# Minibinder mutants against toxin YoeB

The target is the bacterial toxin YoeB.

Target sequence: MKLIFSEQSWSDYLYWQQIDKKIIKRINELIKDIKRTPFSGIGKPEPLKHNLAGFWSRRITDEHRLIYRITDSAIEIASCRYHY

Starting binder sequence: EFENAALTLTLGEDKNGIYLLIPTKDGKSAKFQYDPDLSEEEKKKAFFKFLEENKNIKKNGIEPETFFEIAIPMKQ

A model of the two together, with the target as the first chain:
């Protein structure tokens, strides 16, 4: 299984590394749970619709979401800042 | 979408335990093999030693402790 960060999600992740390491720990916790159970678990996993169909969302905080997609071989992290 | 992935980590398992493949600057990968039954502190020390021994790993701005936390799953 691969863990893949897009350019956007990696920029978000490094932002959090500089600003708030508690957010990094939460993101890492969510990713661990995605590996264990891709579509259920912590952070209220929800499938996204319309132009984001195929992606899922888990809550980092009230203001921020981890947006991800599951393929046969990878967990793809699309973004981890904001929820718009 | 992911045409230019910023970071790709491969986690696998074989008869010797869990391993992690991390891309290196030369287009290859470095393999970190570890015993999942080690304590978290022992895993961290082993991972930091691995990073010191493999300075050609693509870190792309990640700090070593943050790298350990995303790359090495915590025991459940």
């Amino acid at each position: 299984m691969k863990l893949i960060f897009s350019e956007q999600s990696w920029s978000d992740y490094l932002y959090w590394q500089q600003i708030d390491k508690k957010i990094i720990k939460r993101i890492n916790e969510l990713i661990k749970d995605i590996k264990r159970t891709p579509f259920s678990g912590i952070g209220k996993p929800e499938p996204l619709k319309h132009n984001l169909a195929g992606f899922w969302s888990r809550r980092i905080t009230d203001e921020h979401r981890l947006i991800y997609r599951i393929t046969d071989s990878a967990i793809e992290i699309a973004s981890c800042r904001y929820h718009y | 979408e992911f045409e230019n992935a910023a970071l790709t980590l491969t986690l696998g398992e074989d008869k010797n335990g869990i391993y992690l493949l991390i891309p290196t600057k030369d287009g290859k990968s470095a393999k970190f093999q570890y015993d999942p039954d080690l304590s978290e502190e022992e895993k961290k020390k082993a991972f930091f030693k691995f990073l010191e021994e493999n300075k050609n790993i693509k870190k792309n701005g990640i700090e070593p402790e943050t790298f350990f936390e995303i790359a090495i799953p915590m025991k459940q």

All structures and binding outcomes here are computed predictions, with no experimental measurements behind them.

## 1. Binder position 69

With lysine in place of Glu69, the binder ranks lower than the starting design, which remains the parent sequence. Glu69, in the binder's second helix, forms a salt bridge with target Lys25. The mutant cannot be placed reliably on the target, but reversing the charge probably turns that attraction into repulsion.

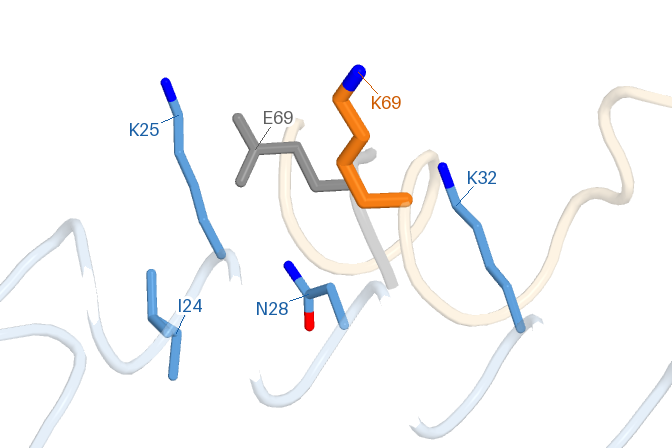
Lysine (orange) in place of binder Glu69 (gray), with target Ile24, Lys25, Asn28 and Lys32 in blue. Throughout, dashed lines are the polar contacts of just the one model drawn; some don't hold up in repeat predictions, and the text doesn't count them.

## 2. Binder position 9

The mutant with valine in place of Leu9 is predicted to bind worse. Leu9 lies in the binder's first strand, where it makes a backbone hydrogen bond with target Leu3 and packs against it. The mutant's pose is uncertain. Valine generally suits strands, so its shorter reach is the likelier problem.

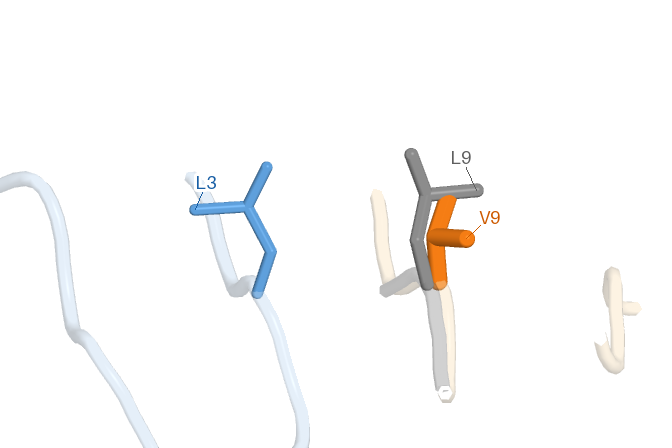
Valine in place of binder Leu9, with target Leu3.

## 3. Binder positions 2, 9 and 74

This mutant combines asparagine in place of Phe2, glycine in place of Leu9 and tyrosine in place of Met74. It ranks far lower.

In the parent sequence, Phe2 reaches from a loop to target Ile4, Phe5, Ser6, Glu76, Ile77 and Ala78. Binder Leu9 pairs with target Leu3, while binder Met74 only grazes target Lys32. No dependable pose emerges for the mutant. Losing an aromatic ring and loosening the strand could both be costly, but the edits cannot be judged separately.

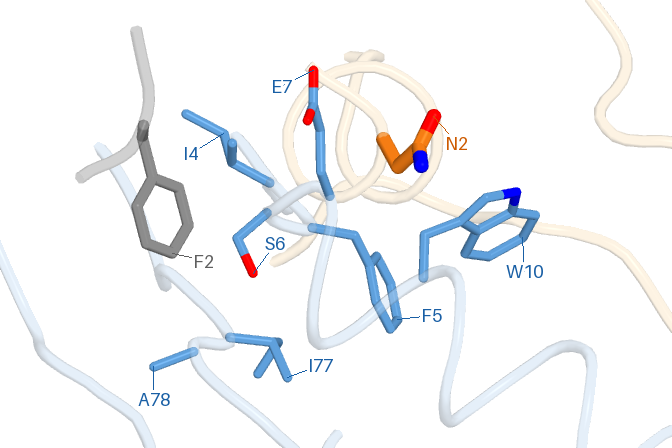
Asparagine in place of binder Phe2, overlaid on the parent pose, with target residues including Ile4, Phe5, Ile77 and Ala78.

## 4. Binder position 63

Tyrosine in place of Glu63 leaves the ranking about the same and is not kept. The binder's loop residue Glu63 packs against target Gln17, hydrogen-bonds to it through the backbone, and forms a salt bridge with target Lys21. Tyrosine preserves the Gln17 contacts without the bridge, suggesting that the charge pair adds little. Elsewhere, a backbone hydrogen bond appears between binder Glu1 and target Glu76, and another disappears between binder Asn60 and target Trp10.

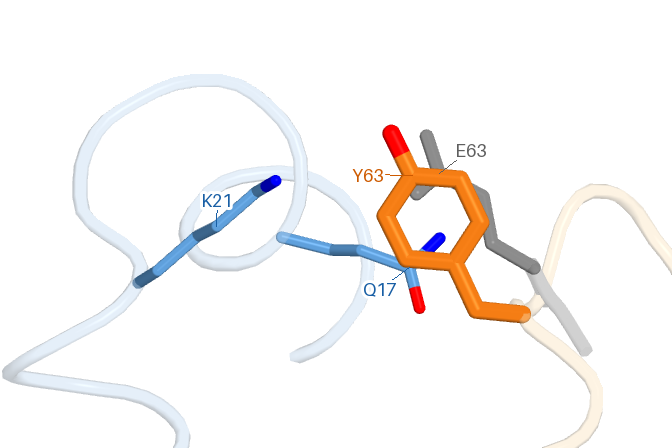
Tyrosine in place of binder Glu63, with target Gln17 and Lys21.

## 5. Binder position 70

With lysine in place of Ile70, the binder is predicted to bind far worse. Ile70 projects from the second helix into a largely hydrophobic patch formed by target Leu3, Phe5, Tyr13, Asn28 and Ile31. The mutant has no trustworthy pose, but the cost of burying a charge there is a plausible explanation.

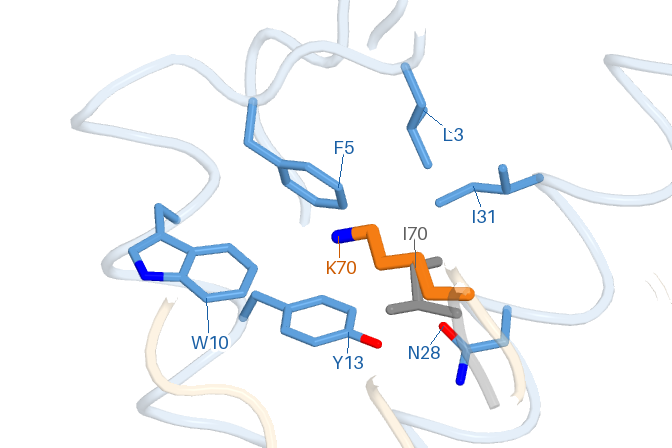
Lysine in place of binder Ile70, overlaid on the parent pose, with target residues including Leu3, Phe5, Tyr13 and Ile31.

## 6. Binder positions 11, 59 and 63

Valine in place of Leu11, histidine in place of Lys59 and alanine in place of Glu63 together give a mutant that ranks lower. Before the edits, binder Leu11 makes a backbone hydrogen bond with target Met1, binder Lys59 brushes target Trp10, and binder Glu63 meets target Gln17 and Lys21. The new complex is too uncertain to show what changes, and no single edit can be blamed.

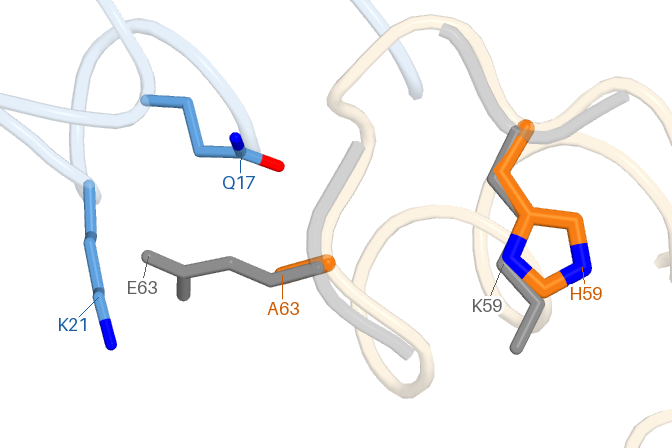
Alanine in place of binder Glu63 and histidine in place of binder Lys59, with target Gln17 and Lys21.

## 7. Binder position 11

The mutant with proline in place of Leu11 ranks far higher and becomes the parent sequence. In this strand position, leucine's backbone hydrogen bond with target Met1 gives way to packing against that residue. Proline lacks an amide hydrogen and often disrupts strands. Here, at the end of the paired stretch, its ring may instead steady the backbone while providing a nonpolar surface for target Met1.

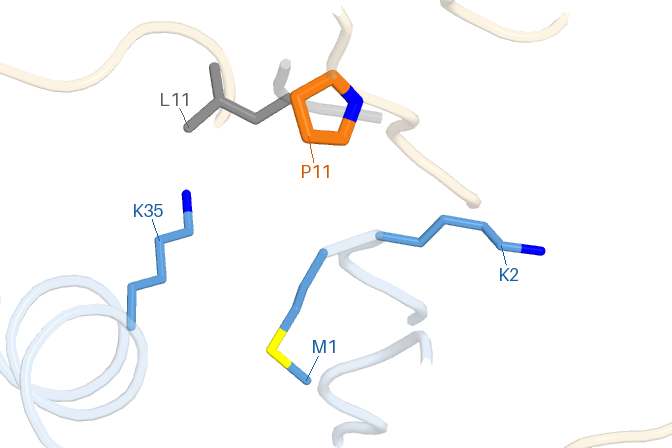
Proline in place of binder Leu11, with target Met1, Lys2 and Lys35.

## 8. Binder position 62

Putting glutamate in place of Ile62 gives a mutant predicted to bind far worse. Binder Ile62 sits in a loop and rests against target Trp10. Although the mutant's placement is unresolved, a carboxylate probably makes a poor partner for the indole ring and is costly to shield from water.

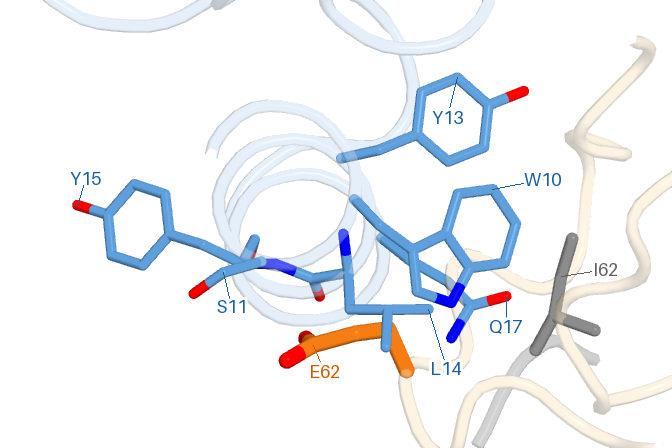
Glutamate in place of binder Ile62, overlaid on the parent pose, with target residues including Trp10, Tyr13, Leu14 and Gln17.

## 9. Binder position 73

With threonine in place of Pro73, the binder ranks far higher, and the edit joins Pro11 in the parent sequence. Pro73 has no consistent contact with the target, whereas threonine packs against target Ile31 and Lys32.

Neighboring contacts shift too. Binder Thr66 now reaches target Ile24 and binder Met74 reaches target Leu3, while binder Ile70 leaves target Phe5 and Tyr13. Removing a proline may let the second helix settle more regularly, so the gain could reflect both helix shape and new packing.

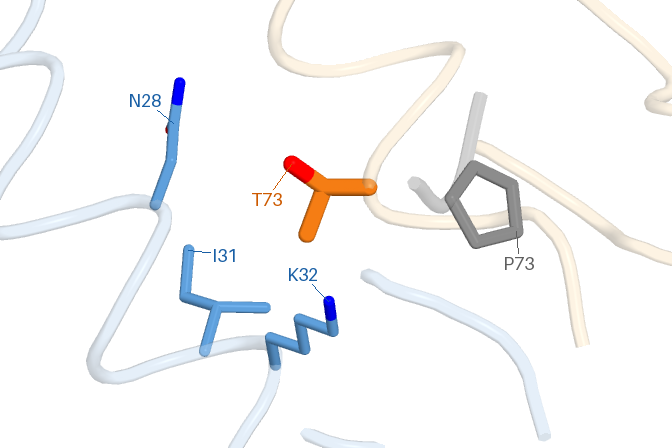
Threonine in place of binder Pro73, with target Asn28, Ile31 and Lys32.

## 10. Binder position 4

The mutant carrying leucine in place of Asn4 ranks far lower. Either side chain in this binder loop only skims target Glu7. The mutant even adds packing between binder Ile62 and target Leu14, and between binder Met74 and target Lys35, so the contacts do not explain the result. Asparagine may support a loop shape that leucine adopts less easily.

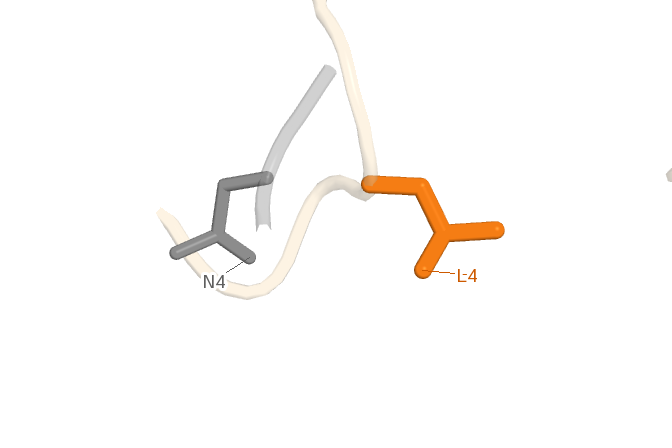
Leucine in place of binder Asn4, with no target residue near enough to draw.

## 11. Binder position 1

Serine in place of Glu1 makes little difference to predicted binding, and the parent sequence stands. In this parent, the binder's terminal glutamate has no lasting target contact, and serine only lightly touches target Ser6. Neither appears to contribute much.

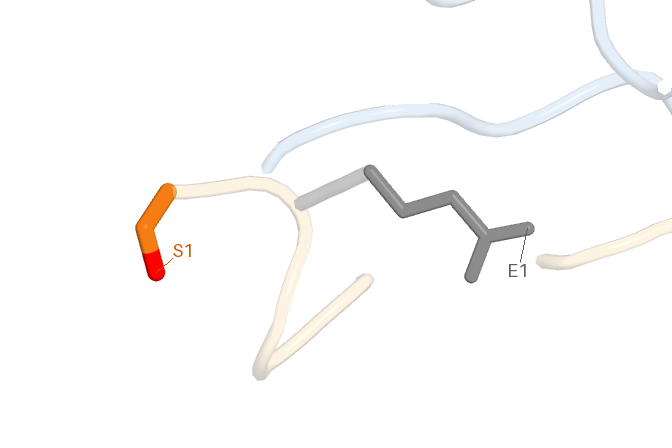
Serine in place of binder Glu1, with the parent overlaid on the mutant's pose and no target residue near enough to draw.

## 12. Binder positions 5, 70 and 75

This mutant has proline in place of Ala5, leucine in place of Ile70 and leucine in place of Lys75. It is predicted to bind better, and all three edits enter the parent sequence.

Binder Ala5 only grazes target Ile4 and Phe5, whereas proline packs against Ile4. At position 70, isoleucine's contact with target Leu3 is exchanged for leucine's with target Phe5, Trp10 and Tyr13. Position 75 goes from no stable contact to a glancing one with target Lys35. Binder Thr73 also gains packing with target Asn28 and a backbone hydrogen bond to target Lys35, while binder Leu9 stops packing against target Leu3. A closer fit to the aromatic patch may help, but no mutant isolates it.

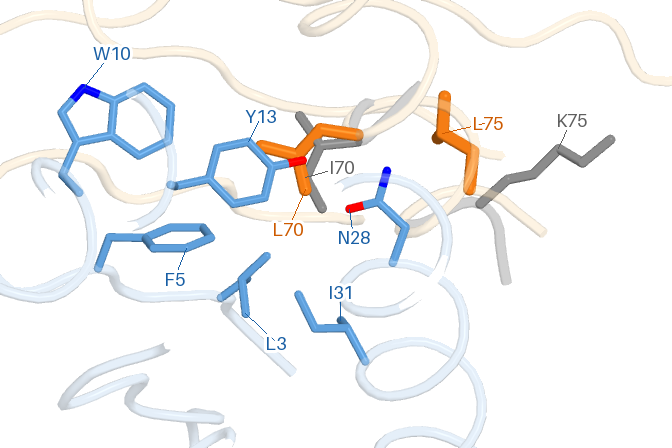
Leucines in place of binder Ile70 and Lys75, with target residues including Leu3, Phe5, Trp10 and Tyr13.

## 13. Binder position 70

With histidine in place of Leu70, the mutant ranks far lower. Histidine still packs against target Phe5 and Tyr13 and adds a hydrogen bond to Tyr13, but it loses target Trp10. Binder Thr66 also loses its packing with target Tyr13 and Ile24. As with lysine earlier, a polar side chain seems ill suited to this patch, even when it finds a hydrogen bond.

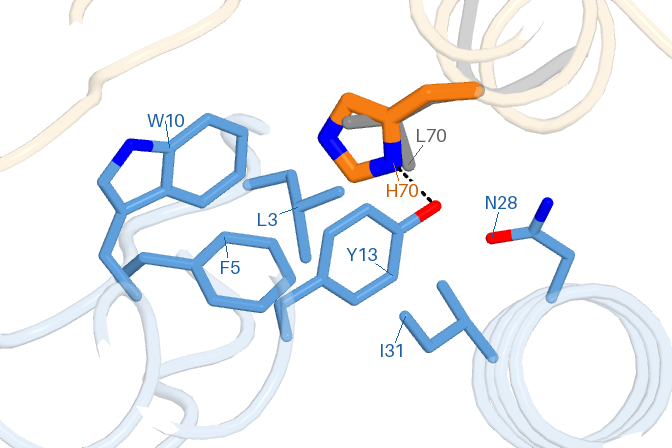
Histidine in place of binder Leu70, with target residues including Phe5, Trp10 and Tyr13.

## 14. Binder position 63

The mutant with isoleucine in place of Glu63 ranks about level with the parent sequence, which is retained. The hydrogen bond to target Gln18 and the salt bridge with target Lys21 disappear, while the packing and backbone hydrogen bond with target Gln17 persist. As with tyrosine, the useful contacts here seem not to require glutamate.

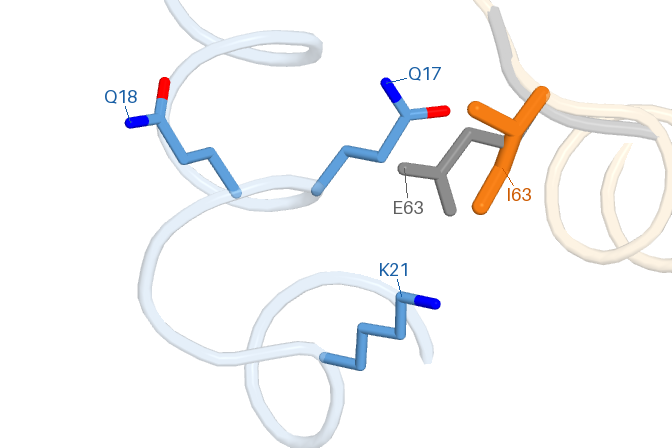
Isoleucine in place of binder Glu63, with target Gln17, Gln18 and Lys21.

## 15. Binder positions 7, 62 and 63

Methionine in place of Leu7, alanine in place of Ile62 and leucine in place of Glu63 leave predicted binding about the same. None is carried forward.

Methionine keeps the strand's backbone hydrogen bond with target Phe5 and its packing against target Phe5 and Trp10. Alanine still meets target Trp10, which suggests that glutamate's charge was the earlier difficulty at position 62. Leucine holds on to target Gln17 but not Gln18 or Lys21, and binder Thr8 loses its packing with target Ile4. These nonpolar edits appear tolerated, although their effects could offset one another.

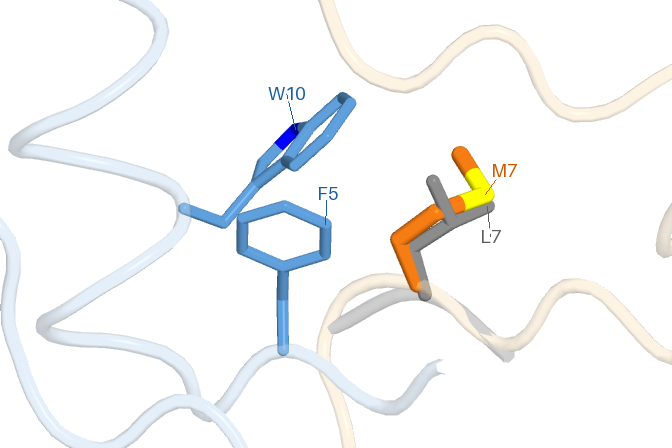
Methionine in place of binder Leu7, with target Phe5 and Trp10.

## 16. Binder position 74

With aspartate in place of Met74, the binder is predicted to bind worse, so methionine stays. Aspartate retains the packing with target Leu3 and the backbone hydrogen bond to target Lys35, and adds a salt bridge with that lysine. Binder Leu9 regains packing with target Leu3, but binder Thr73 loses its backbone hydrogen bond to target Lys35. A charge beside a leucine, together with aspartate's weak preference for helices, may outweigh the new bridge.

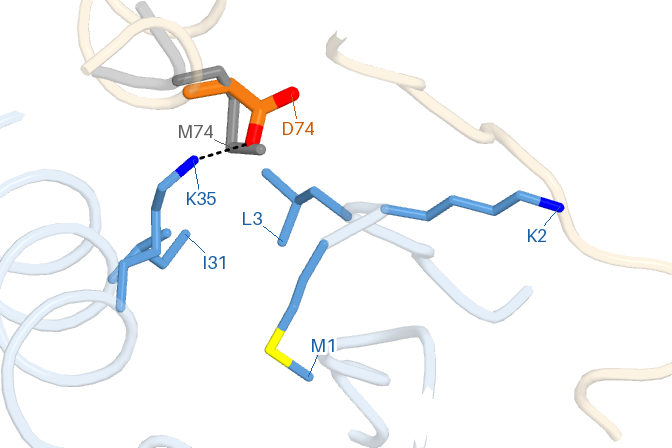
Aspartate in place of binder Met74, with target residues including Leu3, Ile31 and Lys35.

## The best design

Mutant 12 is the best overall and ranks far higher than the starting design. It differs from the start by carrying Pro5, Pro11, Leu70, Thr73 and Leu75, and its interface is predicted with confidence.

Final binder sequence: EFENPALTLTPGEDKNGIYLLIPTKDGKSAKFQYDPDLSEEEKKKAFFKFLEENKNIKKNGIEPETFFELAITMLQ

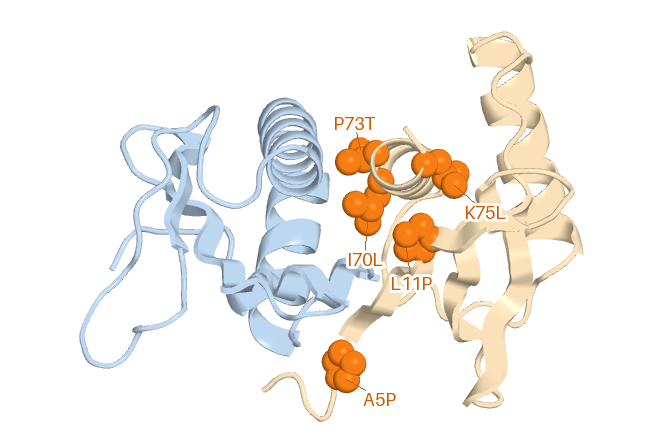
The whole final complex, with the target in pale blue, the binder in pale orange and side chains that differ from the start as orange spheres.

## What YoeB wants from a binder

The predictions favor a binder strand whose backbone, at positions 6, 7 and 9, pairs with target Leu3 and Phe5. Leucine suits positions 7 and 9, and methionine appears acceptable at 7. Proline is strongly favored at 11, against target Met1. The best design also has an aromatic Phe2 and a Pro5 against target Ile4, though neither position is varied alone.

On the binder's second helix, the predictions favor an aliphatic residue at 70 facing target Phe5, Trp10 and Tyr13, and glutamate at 69 opposite target Lys25. They prefer threonine to proline at 73, and methionine to aspartate at 74. In the preceding loop, position 62 appears to need a nonpolar side chain against target Trp10, while 63 accepts varied side chains that keep contact with target Gln17.

The predictions argue against charged or polar residues at binder position 70, acidic ones at 62 and 74, lysine at 69, a shorter side chain at 9 and leucine in place of Asn4. An added hydrogen bond or salt bridge does not appear to repay the cost of bringing a polar group onto this target's hydrophobic surface.